# Mutating a nanobody against a Saccharopolyspora monooxygenase

The target was an antibiotic biosynthesis monooxygenase from Saccharopolyspora, possibly a single domain of the full protein.

Target sequence: MRGIDEVVPGIERPGLVRYRLRGSIVAPDQRPANLVAVRTVDTDGHDAARHLVTDVHDRIAGPPLPQGLVAAHFHISTDGTRVLLYEEWTDAESATTSTHHTEPLTPSNLYHLHRSLTRVS

The binder was a 124-residue nanobody, which began as: QVQLVESVGGLVQPGDSLRLSCAASGPTYVNGAMAWFRQVPGKEREFVSHIDSEDETTYADSVEGRFTISRDSAKRTVYLQMNTLAPEDTAAYYCAAAKLSVDDPEDEDSYPSWGQGTLVTVSS

This is the structural model for those sequences.
Amino acid sequence: MRGIDEVVPGIERPGLVRYRLRGSIVAPDQRPANLVAVRTVDTDGHDAARHLVTDVHDRIAGPPLPQGLVAAHFHISTDGTRVLLYEEWTDAESATTSTHHTEPLTPSNLYHLHRSLTRVS
Amino acid sequence: QVQLVESVGGLVQPGDSLRLSCAASGPTYVNGAMAWFRQVPGKEREFVSHIDSEDETTYADSVEGRFTISRDSAKRTVYLQMNTLAPEDTAAYYCAAAKLSVDDPEDEDSYPSWGQGTLVTVSS
Repeated sequence: MRGIDEVVPGIERPGLVRYRLRGSIVAPDQRPANLVAVRTVDTDGHDAARHLVTDVHDRIAGPPLPQGLVAAHFHISTDGTRVLLYEEWTDAESATTSTHHTEPLTPSNLYHLHRSLTRVS
Repeated sequence: QVQLVESVGGLVQPGDSLRLSCAASGPTYVNGAMAWFRQVPGKEREFVSHIDSEDETTYADSVEGRFTISRDSAKRTVYLQMNTLAPEDTAAYYCAAAKLSVDDPEDEDSYPSWGQGTLVTVSS
């Protein structure tokens, strides 16, 4: 069984990649999240990572917000070499329909929330 | 666009406490960096306090231990609890916001959004 601990490290390096939250978008309707999507991309240092986060944040924030989006949380690794986007969705169809807002942050992993995470693959 | 509205300030005596609030408006909540600055008339605006997206806080030396910044994400509001107020704390207080955490929280230029300011007077 693949564990939840594979969500964080998106690259082939020893140790855990550490992230810091840079900002979040939260939908006003406060519907419960039923699925999580995790997207990553490598970047060339902190300035590149911050520009990418700003661009993707502005595309997702809209208006309008992507249908089914509950929240999006933007992270940059402490060494500035990766961006991680943690998305919360009402359903899997909504998450997959909205992938163009997150370019170039691909590929993603999808997880259902049932009190514990179970990989959907 | 984010609009920021500070609470009404006040006239207080030395040693008193006062809490300021700053509410963010807009159709979508964006959880980034928020800060307080203050300006004594005739002086440059100065940094007071900041809170980032992870709720990590920073303070100017002159207020550390007396002032506390906090955030209520559900109300889209940041607070500044000011304890042990002194006449030197008399100023117009401004809240400021950025959509994402900032690298230089004490720099005014880090924040694109600003409130209109609210006056706090501590009698001498």

The site on the target combined a strand from Y19 to V26, a helical face running from H46 to A61, and nearby loop residues including P28 and L65. It offered backbone hydrogen bonding, hydrophobic patches and the positive charges of R20, R22 and R50.

All structures and shifts in binding described here were computed, and none was checked by experiment. Each mutant was compared with the reference, meaning the best design up to that point. Numbering runs sequentially along each chain and follows no antibody scheme.

## S101W

Replacing serine with tryptophan in the binder's CDR3 loop was predicted to be harmless. The serine had hydrogen-bonded to target R22 through both backbone and side chain. Tryptophan instead packed against target R22, R50 and V53, while binder L100 and D103 lost their contacts with R22. The new packing may have offset those losses. The starting design remained the reference.

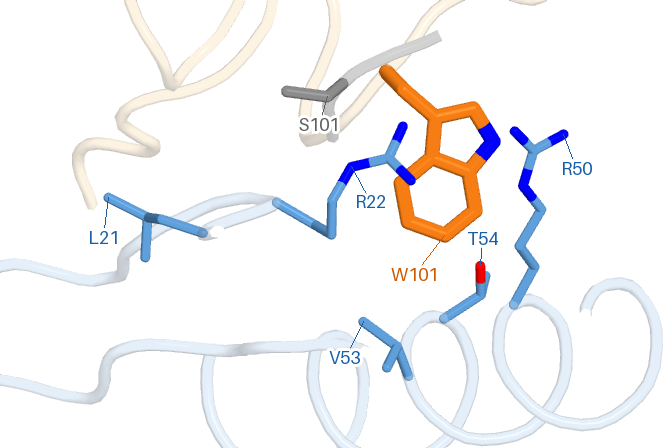
S101W near target R22, R50 and V53, with the old side chain in gray, the new one in orange and target residues in blue. These views use one predicted model apiece and draw its polar contacts as dashes; the discussion ignores those that don't recur across predictions.

## E56I

In CDR2, E56I came out neutral in the prediction and was not kept. Glutamate had formed a salt bridge with target R20, whereas isoleucine found no lasting partner. The bridge seemed dispensable, perhaps because binder E54 also paired with that arginine.

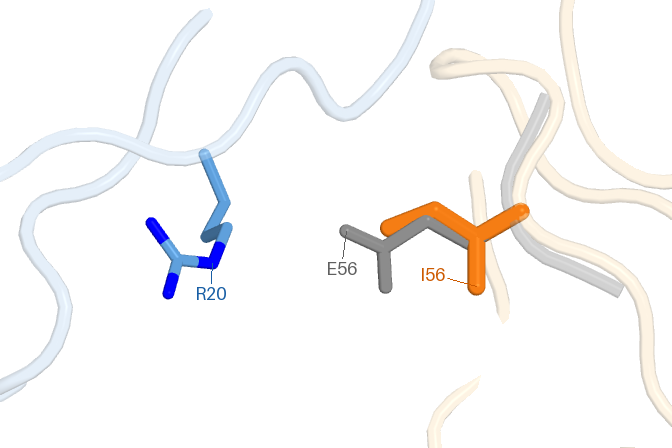
E56I beside target R20.

## N31I

The CDR1 mutation N31I was predicted to be helpful. Asparagine had shared a backbone hydrogen bond with target S24, which isoleucine only grazed. Elsewhere, however, binder V30 gained packing against target I25, and binder D52 formed a salt bridge with target R20. The benefit may therefore have been indirect, arising from how the loops settled. This mutant became the reference.

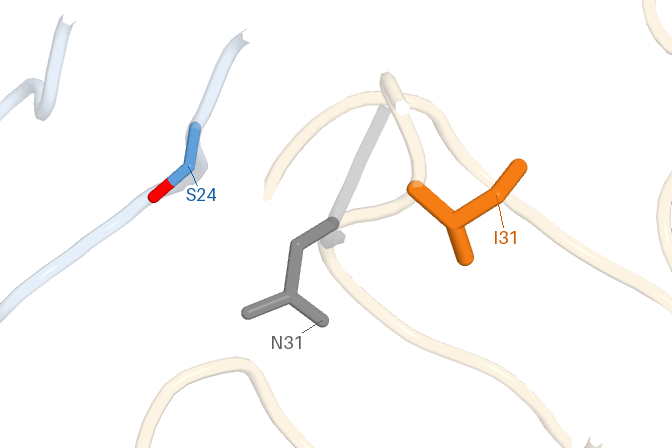
N31I beside target S24.

## S101W with N31I in place

On the new reference, S101W was predicted to be harmful and was dropped. Tryptophan again traded the hydrogen bonds to target R22 for packing on R22, R50 and V53, and binder L100 and D103 again let go of R22. This time binder E56 also lost its bridge to target R20, though that bridge had looked expendable and does not clearly explain the difference.

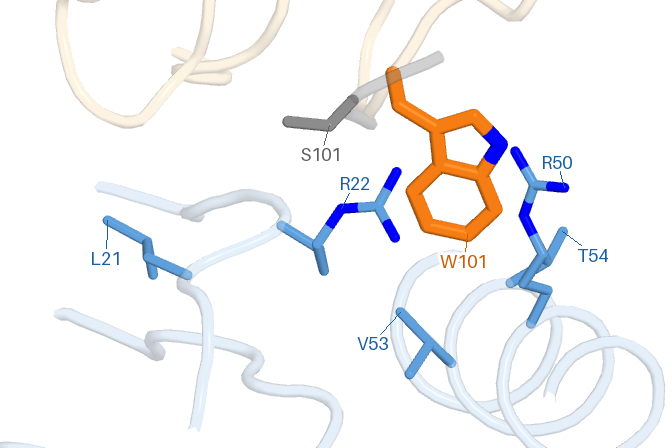
S101W in the N31I background, with target R22, R50 and V53.

## S101N

Asparagine at the same position was predicted to be harmless. It preserved the packing and backbone pairing with target R22 and added a hydrogen bond to the backbone of target L21. Binder I31 gained a backbone bond to target S24, but binder V30, S53 and E56 lost contacts with target I25, R22 and R20, respectively. The changes apparently balanced, and the reference stood.

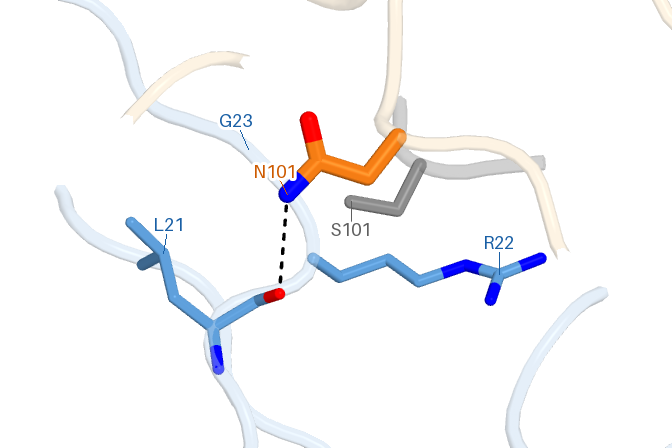
S101N alongside target L21, R22 and G23.

## T28L

T28L, in CDR1, was predicted to be harmful and was discarded. Threonine had rested against target L65. Leucine kept that contact, reached target P28 and took over the backbone bond to target V26 from binder Y29. Y29 now met target H57, while binder V30 left target I25 and H57 to pair with S24. This suggests that the loop slid along the strand, possibly into a poorer fit.

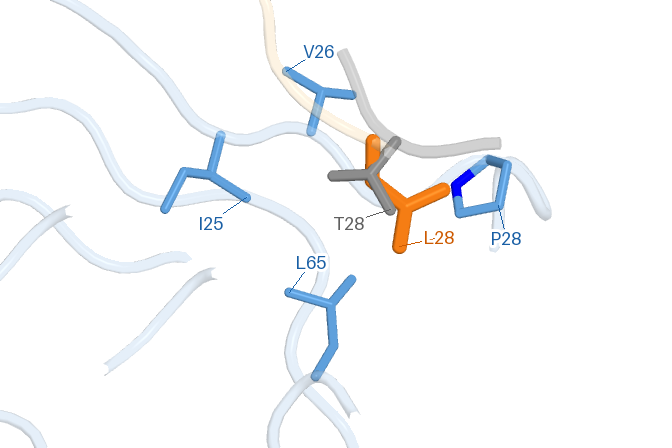
T28L among target I25, V26, P28 and L65.

## G32S

Further along CDR1, G32S had a neutral predicted effect and was not adopted. Glycine had only brushed target R22 and G23, while serine hydrogen-bonded to the R22 backbone. Binder Y29 and V30 switched partners just as they had with T28L, so that rearrangement alone does not account for the leucine's penalty.

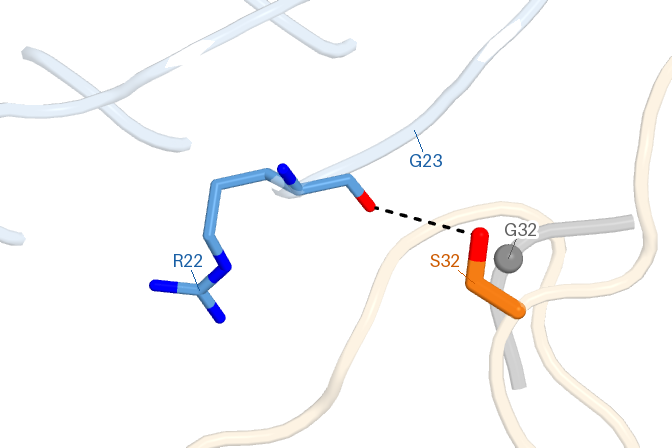
G32S next to target R22 and G23.

## D103N

Removing a CDR3 charge with D103N was predicted to be harmful. Aspartate had formed salt bridges with target R22 and R50, but asparagine made only glancing contact with R50. Binder L100 and V30 also lost packing, and binder S53 moved its hydrogen bond from target R22 to L21. Because aspartate and asparagine are similar in size, the missing charge was the likely cause. The aspartate stayed.

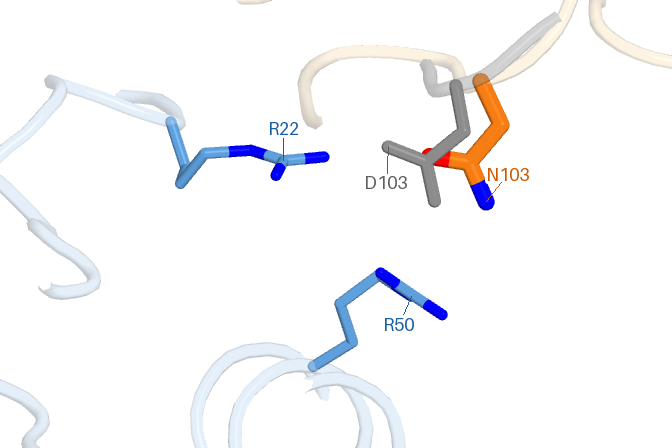
D103N with target R22 and R50.

## D103Y

Tyrosine at this position was predicted to be very harmful and was also rejected. The mutant could not be placed reliably on the target, so its contacts are unknown. Plausibly, a bulky, uncharged ring was a poor substitute for a small acid serving two arginines.

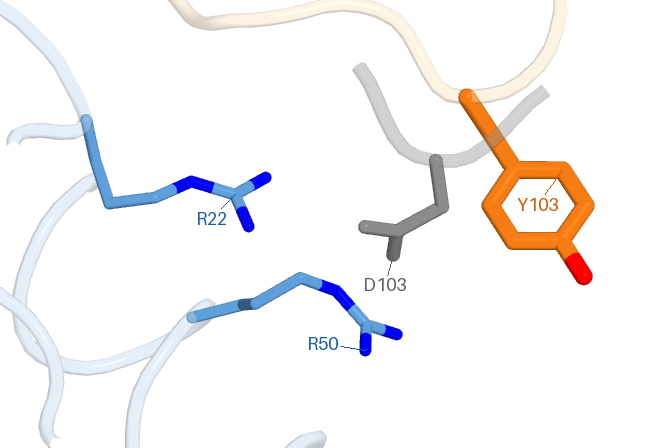
D103Y with target R22 and R50.

## T28Y

Back in CDR1, T28Y was predicted to be helpful. Where threonine had packed only against target L65, tyrosine lay against I25, A61 and L65 and hydrogen-bonded to the A61 backbone. Binder I31 gained packing and a backbone bond with target S24, although binder V30 lost its hold on target I25 and H57, and binder E56 its salt bridge.

Unlike leucine, tyrosine left the bond between binder Y29 and target V26 intact. Its long ring and polar tip probably suited the space between strand and helix in a way that hydrophobicity alone did not. T28Y joined N31I in the reference.

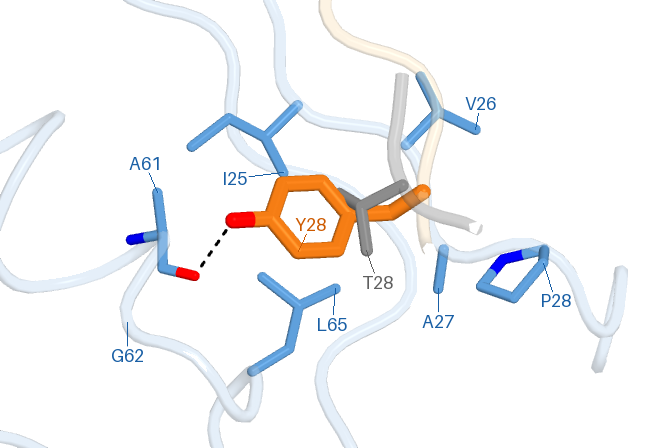
T28Y among target I25, V26, A61 and L65.

## S53A

Trimming a CDR2 hydroxyl with S53A was predicted to be helpful. Serine had hydrogen-bonded to the backbone of target L21 and R22. Alanine simply packed against both, and binder E56 recovered its bridge to target R20. A hydroxyl must shed water to enter an interface, and the serine's bonds may not have repaid that cost. The mutation was carried forward.

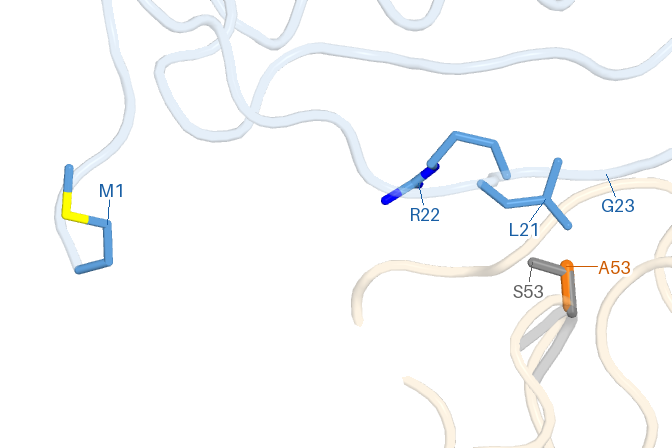
S53A near target L21, R22 and G23.

## S101W with T28Y, N31I and S53A in place

In this background, S101W was predicted to be harmless. Tryptophan packed against target R22, R50 and V53 and now also reached I76. As before, target R22 lost its hydrogen bonds to this position and its contacts with binder L100 and D103. The wider packing brought no net gain, so serine was retained.

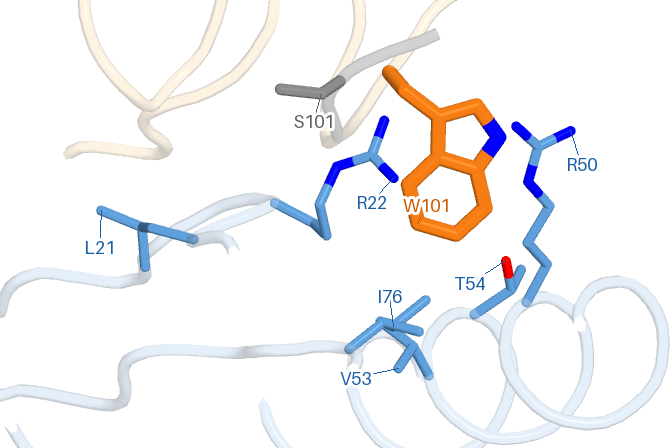
S101W with target R22, R50, V53 and I76.

## D55G

The prediction for D55G, in CDR2, was neutral. Neither aspartate nor glycine made persistent contact with the target, which probably explains why this charge mattered so much less than that of binder D103. The reference was unchanged.

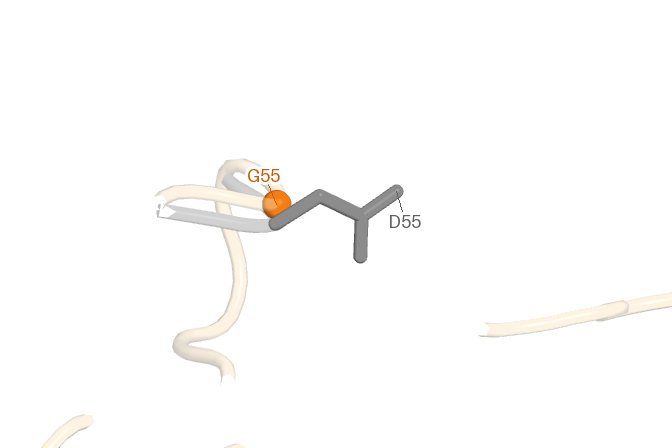
D55G, with no target residue close enough to be drawn.

## S101A

Shrinking the CDR3 serine with S101A was predicted to be harmless. Alanine lost the side-chain hydrogen bond to target R22 but kept the packing and the bonds made by its own backbone, while binder D103 gained packing against target R50. The hydroxyl thus appeared optional, though the mutant did not displace the reference.

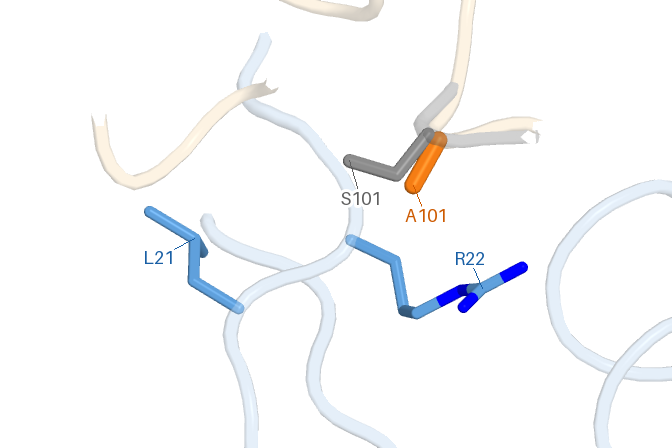
S101A beside target L21 and R22.

## L100I

Next door in CDR3, L100I was predicted to be neutral and was set aside. Leucine had touched target R22, V53, T54 and H57. Isoleucine kept the first two and exchanged the others for R50. Binder V30 picked up target H57, binder S101 and D103 gained hydrogen bonds to target R50 and H46, respectively, and binder E56 lost its salt bridge. The helical face seemed to accept either hydrophobic shape.

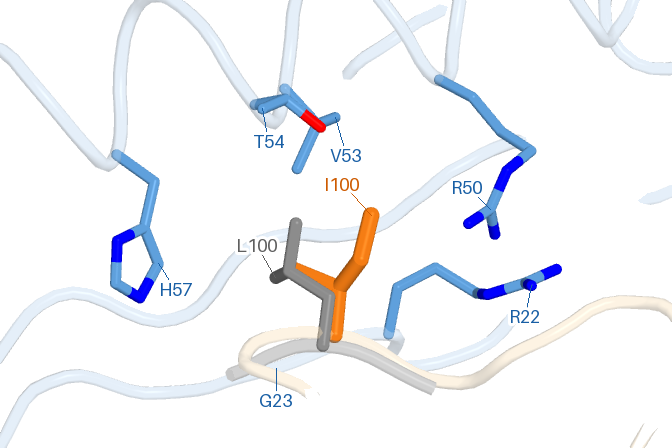
L100I among target R22, R50, V53, T54 and H57.

## S101D

Adding an acid with S101D was predicted to be harmless. Aspartate kept the backbone bonds and packing with target R22 but lost the serine's side-chain bond and formed no salt bridge. Binder D103 gained packing against target R50, as it had with alanine. Merely placing a charge near an arginine was apparently not enough, and serine stayed.

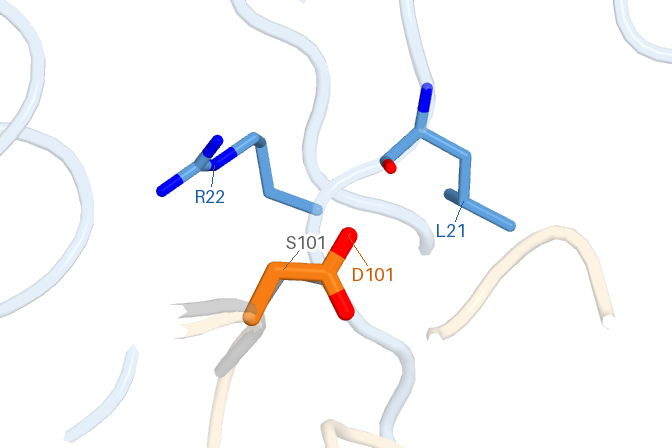
S101D beside target L21 and R22.

## The resulting design

The best design carried T28Y, N31I and S53A. It was predicted to bind far better than the starting nanobody, and its interface was modelled with confidence.

Final sequence: QVQLVESVGGLVQPGDSLRLSCAASGPYYVIGAMAWFRQVPGKEREFVSHIDAEDETTYADSVEGRFTISRDSAKRTVYLQMNTLAPEDTAAYYCAAAKLSVDDPEDEDSYPSWGQGTLVTVSS

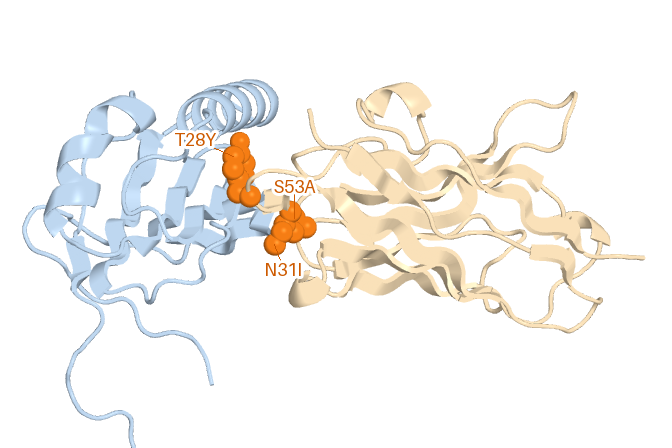
The final complex, with the target in pale blue, the binder in pale orange and the side chains changed by T28Y, N31I and S53A as orange spheres.

## What this target wants from a binder

The predictions favored a binder that followed the target's strand with backbone hydrogen bonds, pairing binder Y29, I31 and S101 with target V26, S24 and R22. Around that frame, they preferred tyrosine at binder position 28 to span strand and helix, isoleucine over asparagine at 31, and a small nonpolar alanine at 53. Either leucine or isoleucine served at 100 against the helix. Binder K99 paired with target D58, but was never varied.

Acids were favored where they engaged the target's arginines. The clearest case was binder D103, bridging target R22 and R50. Binder D52, E54 and E56 shared target R20, and only E56 was tested, appearing dispensable in the starting design.

The changes to avoid, by these predictions, were removing the charge at binder position 103 and placing leucine at 28. Position 101 tolerated small side chains that preserved its backbone pairing, whereas tryptophan gave up that pairing and was neutral at best.